# A nanobody against the BrnA antitoxin of Collinsella tanakaei

The starting design was a 125-residue nanobody set against a helical surface of its target, the BrnA family antitoxin of a type II toxin-antitoxin system from Collinsella tanakaei. Every structure and outcome here reflects a computational prediction, not a laboratory measurement.

Target sequence: MTDIVLSGEEFDELVDNGMDTTAFIDWPAFEELDPRYKQTRRISVDVPLSLQLRLDAAAERRGVTRQSLIKMWLTDCLDADDDRRAKIEVERARARVRMQSMAKRTAGPQRDDAEEQA

Starting binder: QVQLVESGGGVVQPGRSLRLSCAASGSVRFISASGWYRQAPGKQRELVASIYDFPGSANYADSVKGRFTISRDNSKNTMYLQMNSLKPEDTAVYYCYAKIVLSGDPDHPETGHYWGQGTQVTVSS

Co-folded model of the target and the binder:
Amino acid sequence: MTDIVLSGEEFDELVDNGMDTTAFIDWPAFEELDPRYKQTRRISVDVPLSLQLRLDAAAERRGVTRQSLIKMWLTDCLDADDDRRAKIEVERARARVRMQSMAKRTAGPQRDDAEEQA
Amino acid sequence: QVQLVESGGGVVQPGRSLRLSCAASGSVRFISASGWYRQAPGKQRELVASIYDFPGSANYADSVKGRFTISRDNSKNTMYLQMNSLKPEDTAVYYCYAKIVLSGDPDHPETGHYWGQGTQVTVSS
Repeated sequence: MTDIVLSGEEFDELVDNGMDTTAFIDWPAFEELDPRYKQTRRISVDVPLSLQLRLDAAAERRGVTRQSLIKMWLTDCLDADDDRRAKIEVERARARVRMQSMAKRTAGPQRDDAEEQA
Repeated sequence: QVQLVESGGGVVQPGRSLRLSCAASGSVRFISASGWYRQAPGKQRELVASIYDFPGSANYADSVKGRFTISRDNSKNTMYLQMNSLKPEDTAVYYCYAKIVLSGDPDHPETGHYWGQGTQVTVSS
């Protein structure tokens, strides 16, 4: 879930000015296009006994297996991280566009001050 | 088969408070993620607040930080939005959203994404 307000036109402009788009990947859509990314991979992680016991208890309270809970929570945490990164990337890219606009004003032809007499 | 039902919207004067509720019913095992969106006339739907099924996960739009508080009661499958110091710019239809783990096989739990139908909040003199 994200709080970014961004039109498609602005998105394209920011990308043209170097915005990193990795936080915007629609993973379900990407996996539908390339099913290799749906393949299951086993990873192994050593954890303290206390963490294992907490995971087991949390899974039991929710009626799922420990493995299922870990996968769901990792997905949710990564989605939240993507949302935070997307906000930062948008603000960073907007700042670059503002700096370019300011540089053009200070380097370009002088604009008229408005017709002070008329 | 899950439904989200919002309640608590209404018309209030600026500076007053409202509390929105969103209750999930049906084949709910638990709510893994939830939030509130709003849409004012002529504007895009925007995220107001979100919360995940872990501590410290609440997040807010800049325009509501310090005024709104999202919370949840897992025993009731219900989430809340406490809206304090309301302003006319908060006028919108508020929608709850939830990612819900459905009842069923604990080895292969299914999840779904659900939206409420919305509740109107109007802040005006």

The binder's CDR1 loop lay against target Arg62, CDR2 reached target Asp76, Cys77 and Ala80, and CDR3 ran along target Val64, Ser68 and Met72. Binder Asp53, Asp62 and Lys99 formed salt bridges with target Arg62, Lys87 and Asp76, respectively. Each mutant was built on the incumbent, the best design so far, and its swaps were carried forward only if it won.

## The target's acidic residues

The first mutant swapped binder lysine 99, the partner of target Asp76, to arginine. Were the binder to take on this swap, the predicted result would be essentially no change in binding. Arg99 kept the salt bridge, suggesting that either positive side chain could serve.

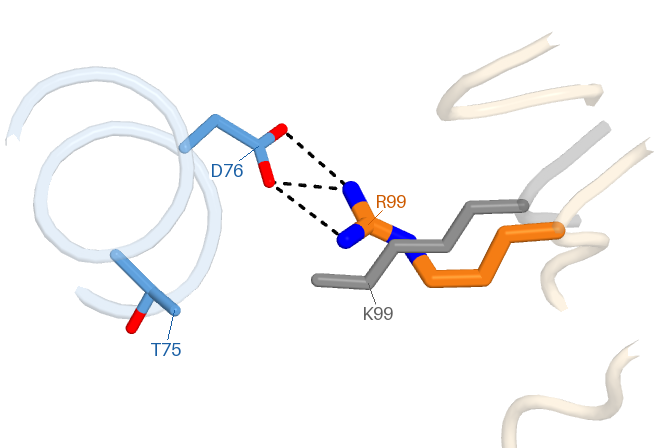
Lysine 99 to arginine beside target Thr75 and Asp76, with the old side chain gray, the new one orange and target residues blue. In every panel, a dashed line is a polar contact in that particular model; some don't hold up in repeat predictions, and the text doesn't count them.

Serine 50 in CDR2, which rested against target Met1, went to lysine. Against the incumbent, this swap won on predicted binding by a wide margin, and it was kept. Lys50 formed a salt bridge with target Asp3, probably because it supplied the reach and positive charge that serine lacked. Binder Phe54 also gained contact with target Trp73.

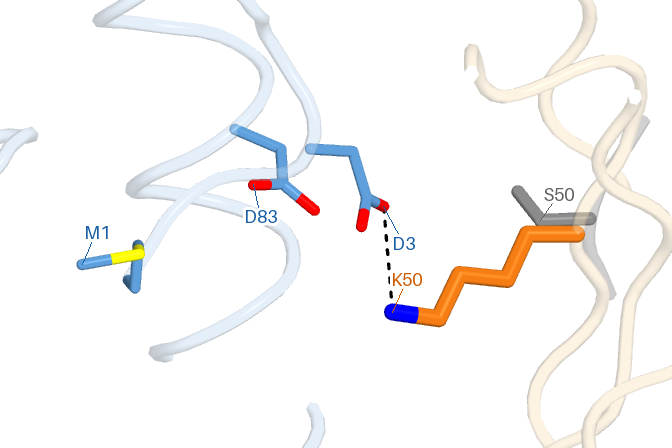
Serine 50 to lysine, with target Met1, Asp3 and Asp83.

The next mutant combined phenylalanine 30 to tyrosine in CDR1 with lysine 99 to arginine and aspartate 107 to serine in CDR3. The old residues met target Arg62, Asp76 and Ser68, respectively. After these swaps, the predicted affinity was lower. Those contacts survived and Arg99 added a salt bridge to target Asp79, but binder Val101 lost its packing against target Met72, and binder Asp53 came near the like-charged target Asp76. These shifts may have outweighed the gain, though no single swap could be blamed.

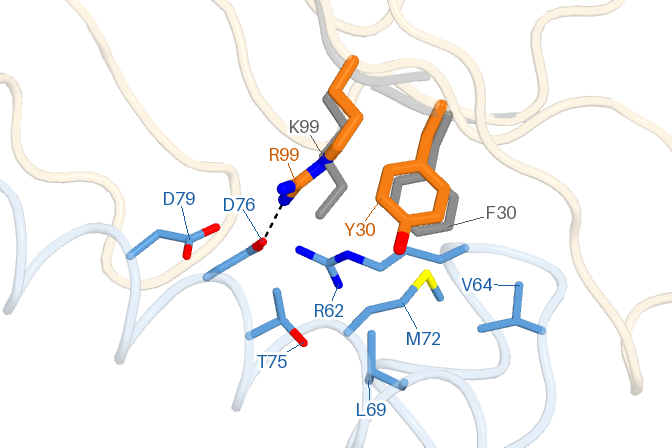
Phenylalanine 30 to tyrosine and lysine 99 to arginine, with target Arg62, Met72, Asp76 and Asp79.

## CDR2 and the helix around target Trp73

Two changes were made to the binder: aspartate 53 to glycine and phenylalanine 54 to valine. Asp53 had paired with target Arg62 and hydrogen-bonded to target Trp73, while Phe54 lay on target Trp73 and Cys77. The outcome for predicted binding was a steep decline. The mutant could not be placed reliably, so the loss of the aspartate's polar contacts was only a plausible cause.

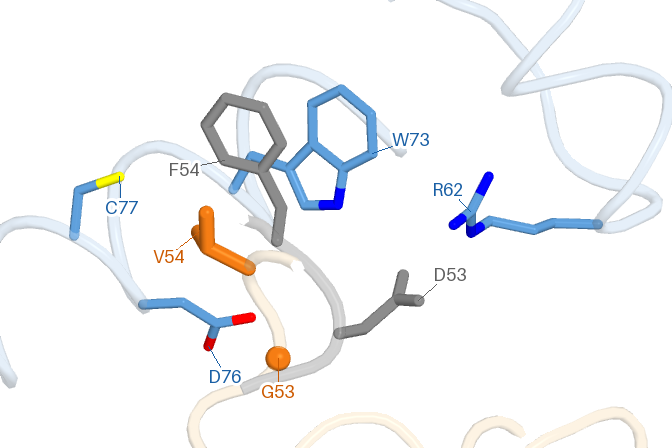
Aspartate 53 to glycine and phenylalanine 54 to valine, with target Arg62, Trp73 and Cys77.

Serine 32 to histidine in CDR1 came with lysine 50 to asparagine and tyrosine 52 to histidine in CDR2. Ser32 had grazed target Asp76, Lys50 had paired with target Asp3, and Tyr52 had covered target Asp76 and Ala80. Were the binder to adopt all three, a large loss of binding would be expected. No dependable pose emerged. Removing the useful charge at position 50 probably contributed.

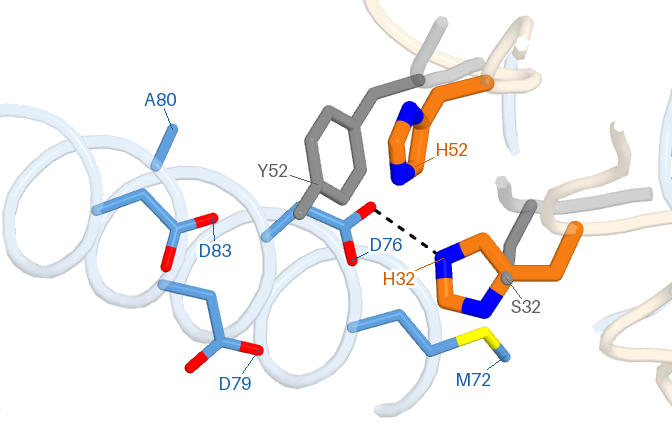
Tyrosine 52 to histidine and serine 32 to histidine, with target Asp76, Asp79, Ala80 and Asp83.

Phenylalanine 54 to isoleucine was paired with alanine 58 to threonine. Phe54 had touched target Trp73 and Cys77, whereas Ala58 had no consistent partner. Against the incumbent, the pair lost heavily on predicted binding. Ile54 reached only Trp73, and Thr58 found no steady contact. These modest differences did not explain so large a drop.

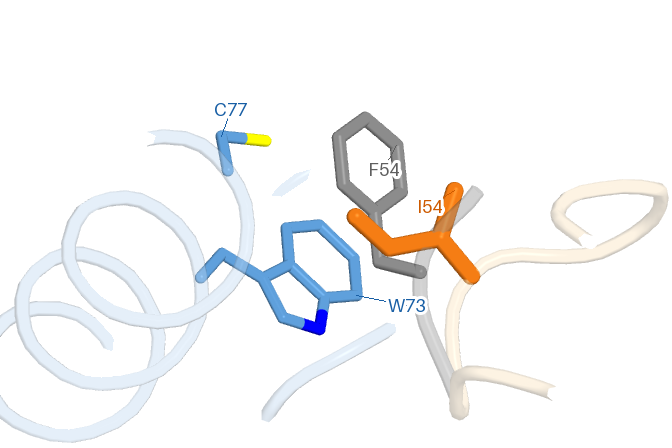
Phenylalanine 54 to isoleucine, with target Trp73 and Cys77.

## The surface around target Ser68 and Met72

Phenylalanine 30, which leaned on target Arg62, went to tryptophan, and serine 57, a CDR2 residue with no lasting target contact, went to threonine. After these swaps, the modelled affinity was higher, and both were kept. Trp30 spread across target Arg62, Val64, Leu69 and Met72, while Thr57 remained unengaged. Binder Tyr52 also gained a hydrogen bond to target Asp83. The larger ring plausibly covered this mostly hydrophobic patch better, although neither swap was tested alone.

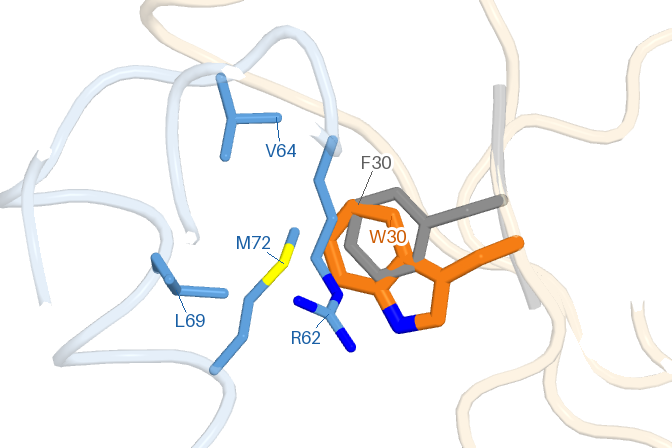
Phenylalanine 30 to tryptophan, with target Arg62, Val64, Leu69 and Met72.

A change was made in CDR3: aspartate 107, hydrogen-bonded through its backbone to target Ser68, went to serine. The outcome for predicted binding was no real change. Ser107 made the same bond, presumably because a main-chain contact depends little on the side chain.

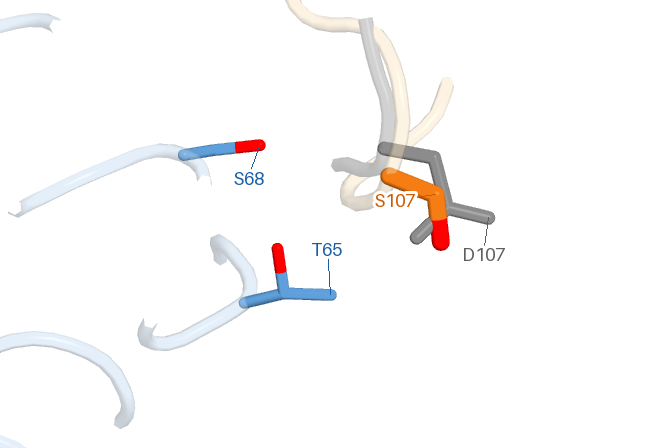
Aspartate 107 to serine, with target Thr65 and Ser68.

Serine 32 to asparagine was combined with valine 101 to alanine. Ser32 had only brushed target Asp76, while Val101 in CDR3 sat against target Met72. Were the binder to take on both, the predicted result would be much weaker binding. Asn32 gained a hydrogen bond to Asp76, but Ala101 scarcely reached Met72, and binder Trp30 lost target Leu69. The new polar contact apparently could not make up for poorer hydrophobic packing.

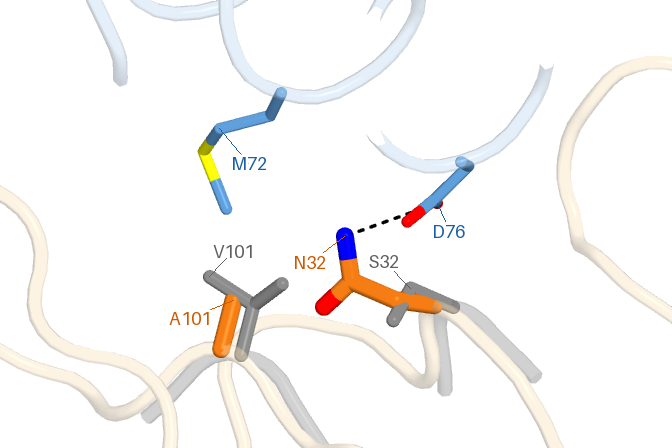
Serine 32 to asparagine and valine 101 to alanine, with target Met72 and Asp76.

## Contacts at target Cys77 and Arg62

Phenylalanine 54, still lying on target Trp73 and Cys77, was swapped to valine alone. Against the incumbent, it roughly tied on predicted binding and was not kept. Val54 held Trp73 but not Cys77, so neither the ring nor the Cys77 contact seemed essential. This pointed to Gly53 as the likelier problem in the earlier mutant that carried both Gly53 and Val54.

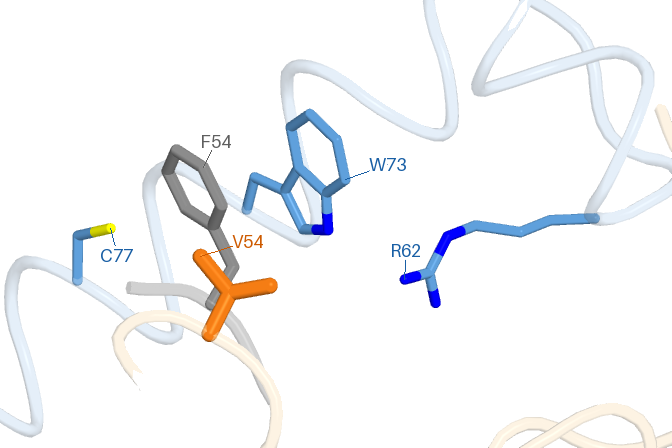
Phenylalanine 54 to valine, with target Arg62, Trp73 and Cys77.

Arginine 29 in CDR1 went to tyrosine. It had hydrogen-bonded to the backbone of target Arg62 and packed against that residue and target Val64. After the swap, the computed affinity was lower. Tyr29 retained only the Val64 contact, suggesting that a rigid ring could not reach the target backbone as the flexible arginine had.

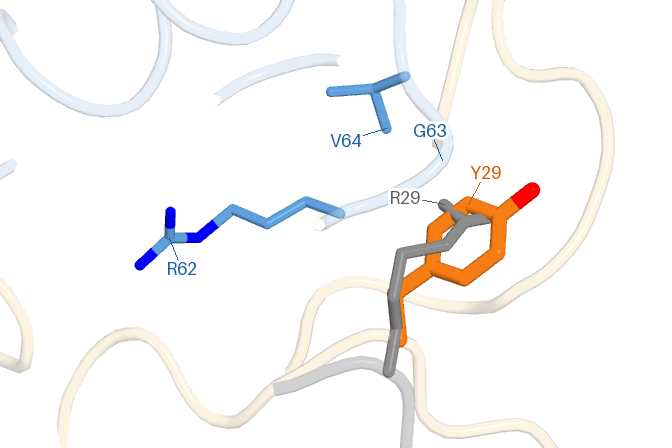
Arginine 29 to tyrosine, with target Arg62, Gly63 and Val64.

Three changes were made in CDR2: aspartate 53 to isoleucine, phenylalanine 54 to asparagine and proline 55 to leucine. Asp53 had bridged to target Arg62, Phe54 had met target Trp73 and Cys77, and Pro55 had also touched Cys77. The outcome for predicted binding was a sharp decline. There was no trustworthy pose to inspect, as in the other mutant lacking Asp53, which hinted that its salt bridge helped position the loop.

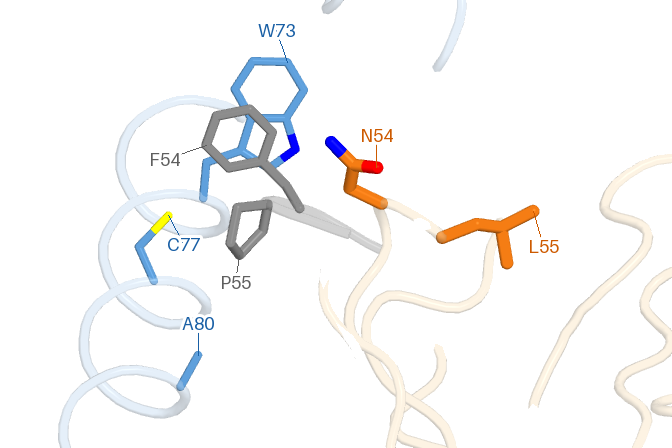
Phenylalanine 54 to asparagine and proline 55 to leucine, overlaid on the incumbent's pose with target Trp73, Cys77 and Ala80.

Another mutant joined phenylalanine 54 to valine, proline 55 to valine and aspartate 107 to serine. The old CDR2 pair had covered target Trp73 and Cys77, and the Asp107 backbone had bonded to target Ser68. Were the binder to take on this set, the predicted result would be improved binding, so all three were carried forward. Val54 touched both Trp73 and Cys77, Val55 skimmed target Ala80, and Ser107 kept the backbone bond. Since Val54 and Ser107 had each tied alone, replacing proline may have let CDR2 settle differently, perhaps only in this combination.

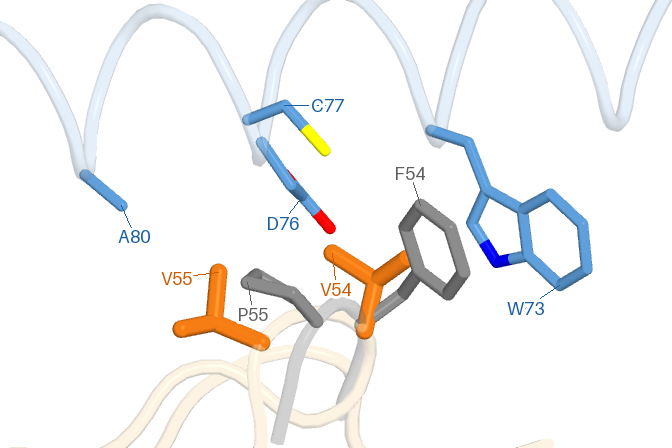
Phenylalanine 54 to valine and proline 55 to valine, with target Trp73, Cys77 and Ala80.

## CDR3 and the flanks of CDR2

Valine 54 to isoleucine came with proline 109 to tyrosine. Val54 had rested on target Trp73 and Cys77, and Pro109 in CDR3 on target Val64, Ser68 and Met72. Against the incumbent, the pair lost on predicted binding. Ile54 kept the same partners, while Tyr109 traded Val64 for target Lys71. The ring may have fitted poorly in proline's place, but isoleucine had also appeared in an earlier losing mutant and could have contributed.

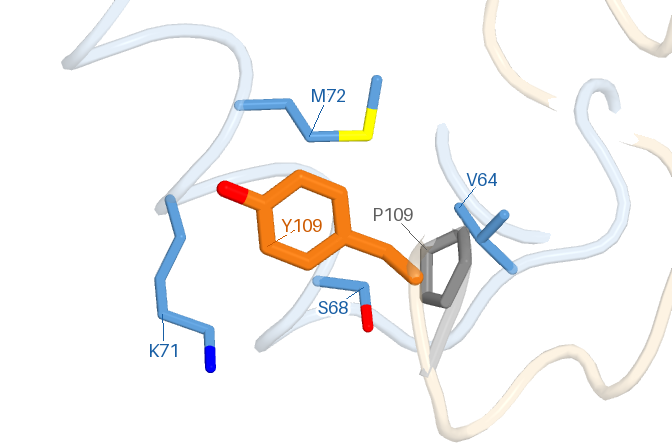
Proline 109 to tyrosine, with target Val64, Ser68, Lys71 and Met72.

Next came tyrosine 52 to arginine, asparagine 59 to aspartate and proline 106 to methionine. Tyr52 had lain across target Asp76, Asp79 and Ala80 and hydrogen-bonded to target Asp83. Asn59 had grazed target Lys87, and Pro106 had met target Val64 and the Thr65 backbone. After these swaps, the predicted affinity was lower. Arg52 and Asp59 formed salt bridges with Asp83 and Lys87, and Met106 preserved proline's contacts and added target Gly63. However, Arg52 no longer covered Asp76, and binder Val54 lost target Cys77. Added charge pairs may not have compensated for the altered fit.

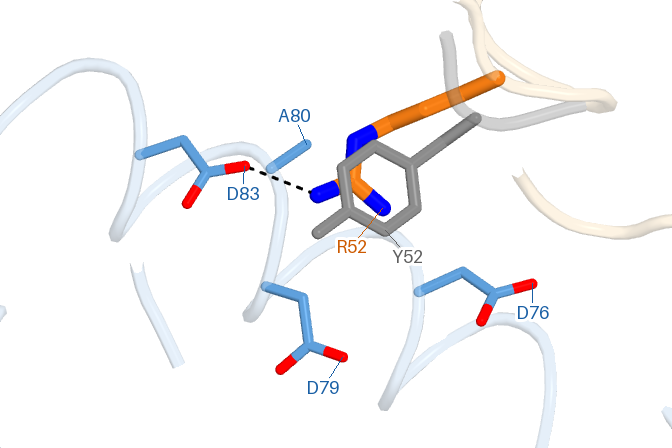
Tyrosine 52 to arginine, with target Asp76, Asp79, Ala80 and Asp83.

Two changes were made in CDR3: lysine 99 to tryptophan and proline 109 to phenylalanine. Lys99 had paired with target Asp76, and Pro109 had nestled against target Val64, Ser68 and Met72. The outcome for predicted binding was a large decline, with no clear binding arrangement. Tryptophan cannot form the salt bridge, and the bulky rings may also have crowded the interface.

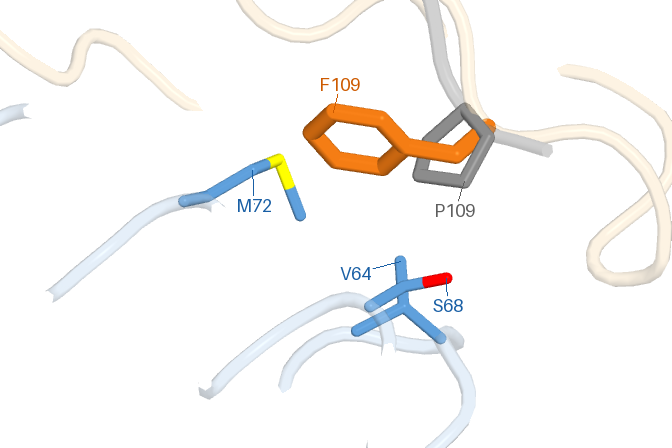
Proline 109 to phenylalanine, overlaid on the incumbent's pose with target Val64, Ser68 and Met72.

Asparagine 59 in CDR2, in faint contact with target Lys87, was swapped to aspartate alone. Were the binder to adopt it, binding would be expected to stay about the same. Asp59 did form a salt bridge with Lys87, but the cost of shedding water from both charges may have cancelled the benefit.

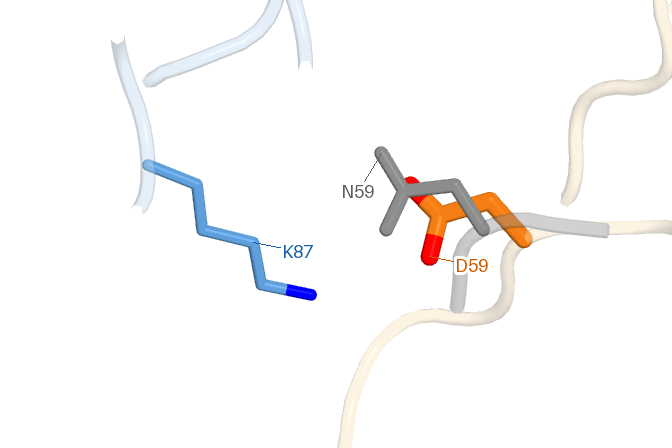
Asparagine 59 to aspartate, with target Lys87.

Serine 107, whose backbone bonded to target Ser68, went to alanine. Against the incumbent, this swap effectively tied on predicted binding. The bond persisted, as it had with aspartate and serine, again suggesting that the main chain did the work.

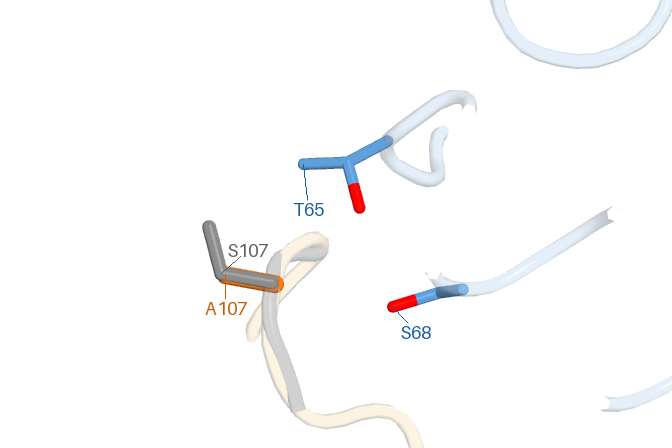
Serine 107 to alanine, with target Thr65 and Ser68.

## The whole interface

The best design differed from the start by Trp30, Lys50, Val54, Val55, Thr57 and Ser107. It was predicted to bind far better than the starting design, with moderate confidence in its modelled interface.

Final binder: QVQLVESGGGVVQPGRSLRLSCAASGSVRWISASGWYRQAPGKQRELVAKIYDVVGTANYADSVKGRFTISRDNSKNTMYLQMNSLKPEDTAVYYCYAKIVLSGDPSHPETGHYWGQGTQVTVSS

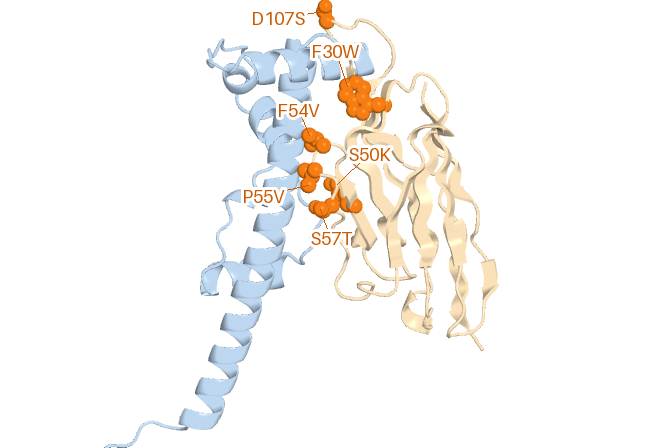
The final complex, with the target pale blue, the binder pale orange and side chains that differ from the start as orange spheres.

The predictions favored positive charge facing the target's aspartates. Binder Lys50, which finally bridged target Asp3 and Asp83, gave the clearest gain from a single swap, and either lysine or arginine at position 99 suited target Asp76. They also favored close hydrophobic packing around target Val64, Leu69 and Met72, supplied by a broad Trp30 and compact Val101 and Pro109. Binder Arg29 bonded to the target backbone, Tyr52 lay along the helix, and valine sufficed at position 54 against target Trp73, doing best in the mutant that also carried Val55. Position 107 tolerated every side chain tried.

The predictions argued against tyrosine at binder position 29. With less certainty, because the swaps came in combinations, they also disfavored removing Asp53 or the charges at 50 and 99, replacing Tyr52, shrinking Val101, and placing isoleucine at 54 or an aromatic ring at 109. An extra salt bridge to target Lys87 brought no predicted benefit by itself.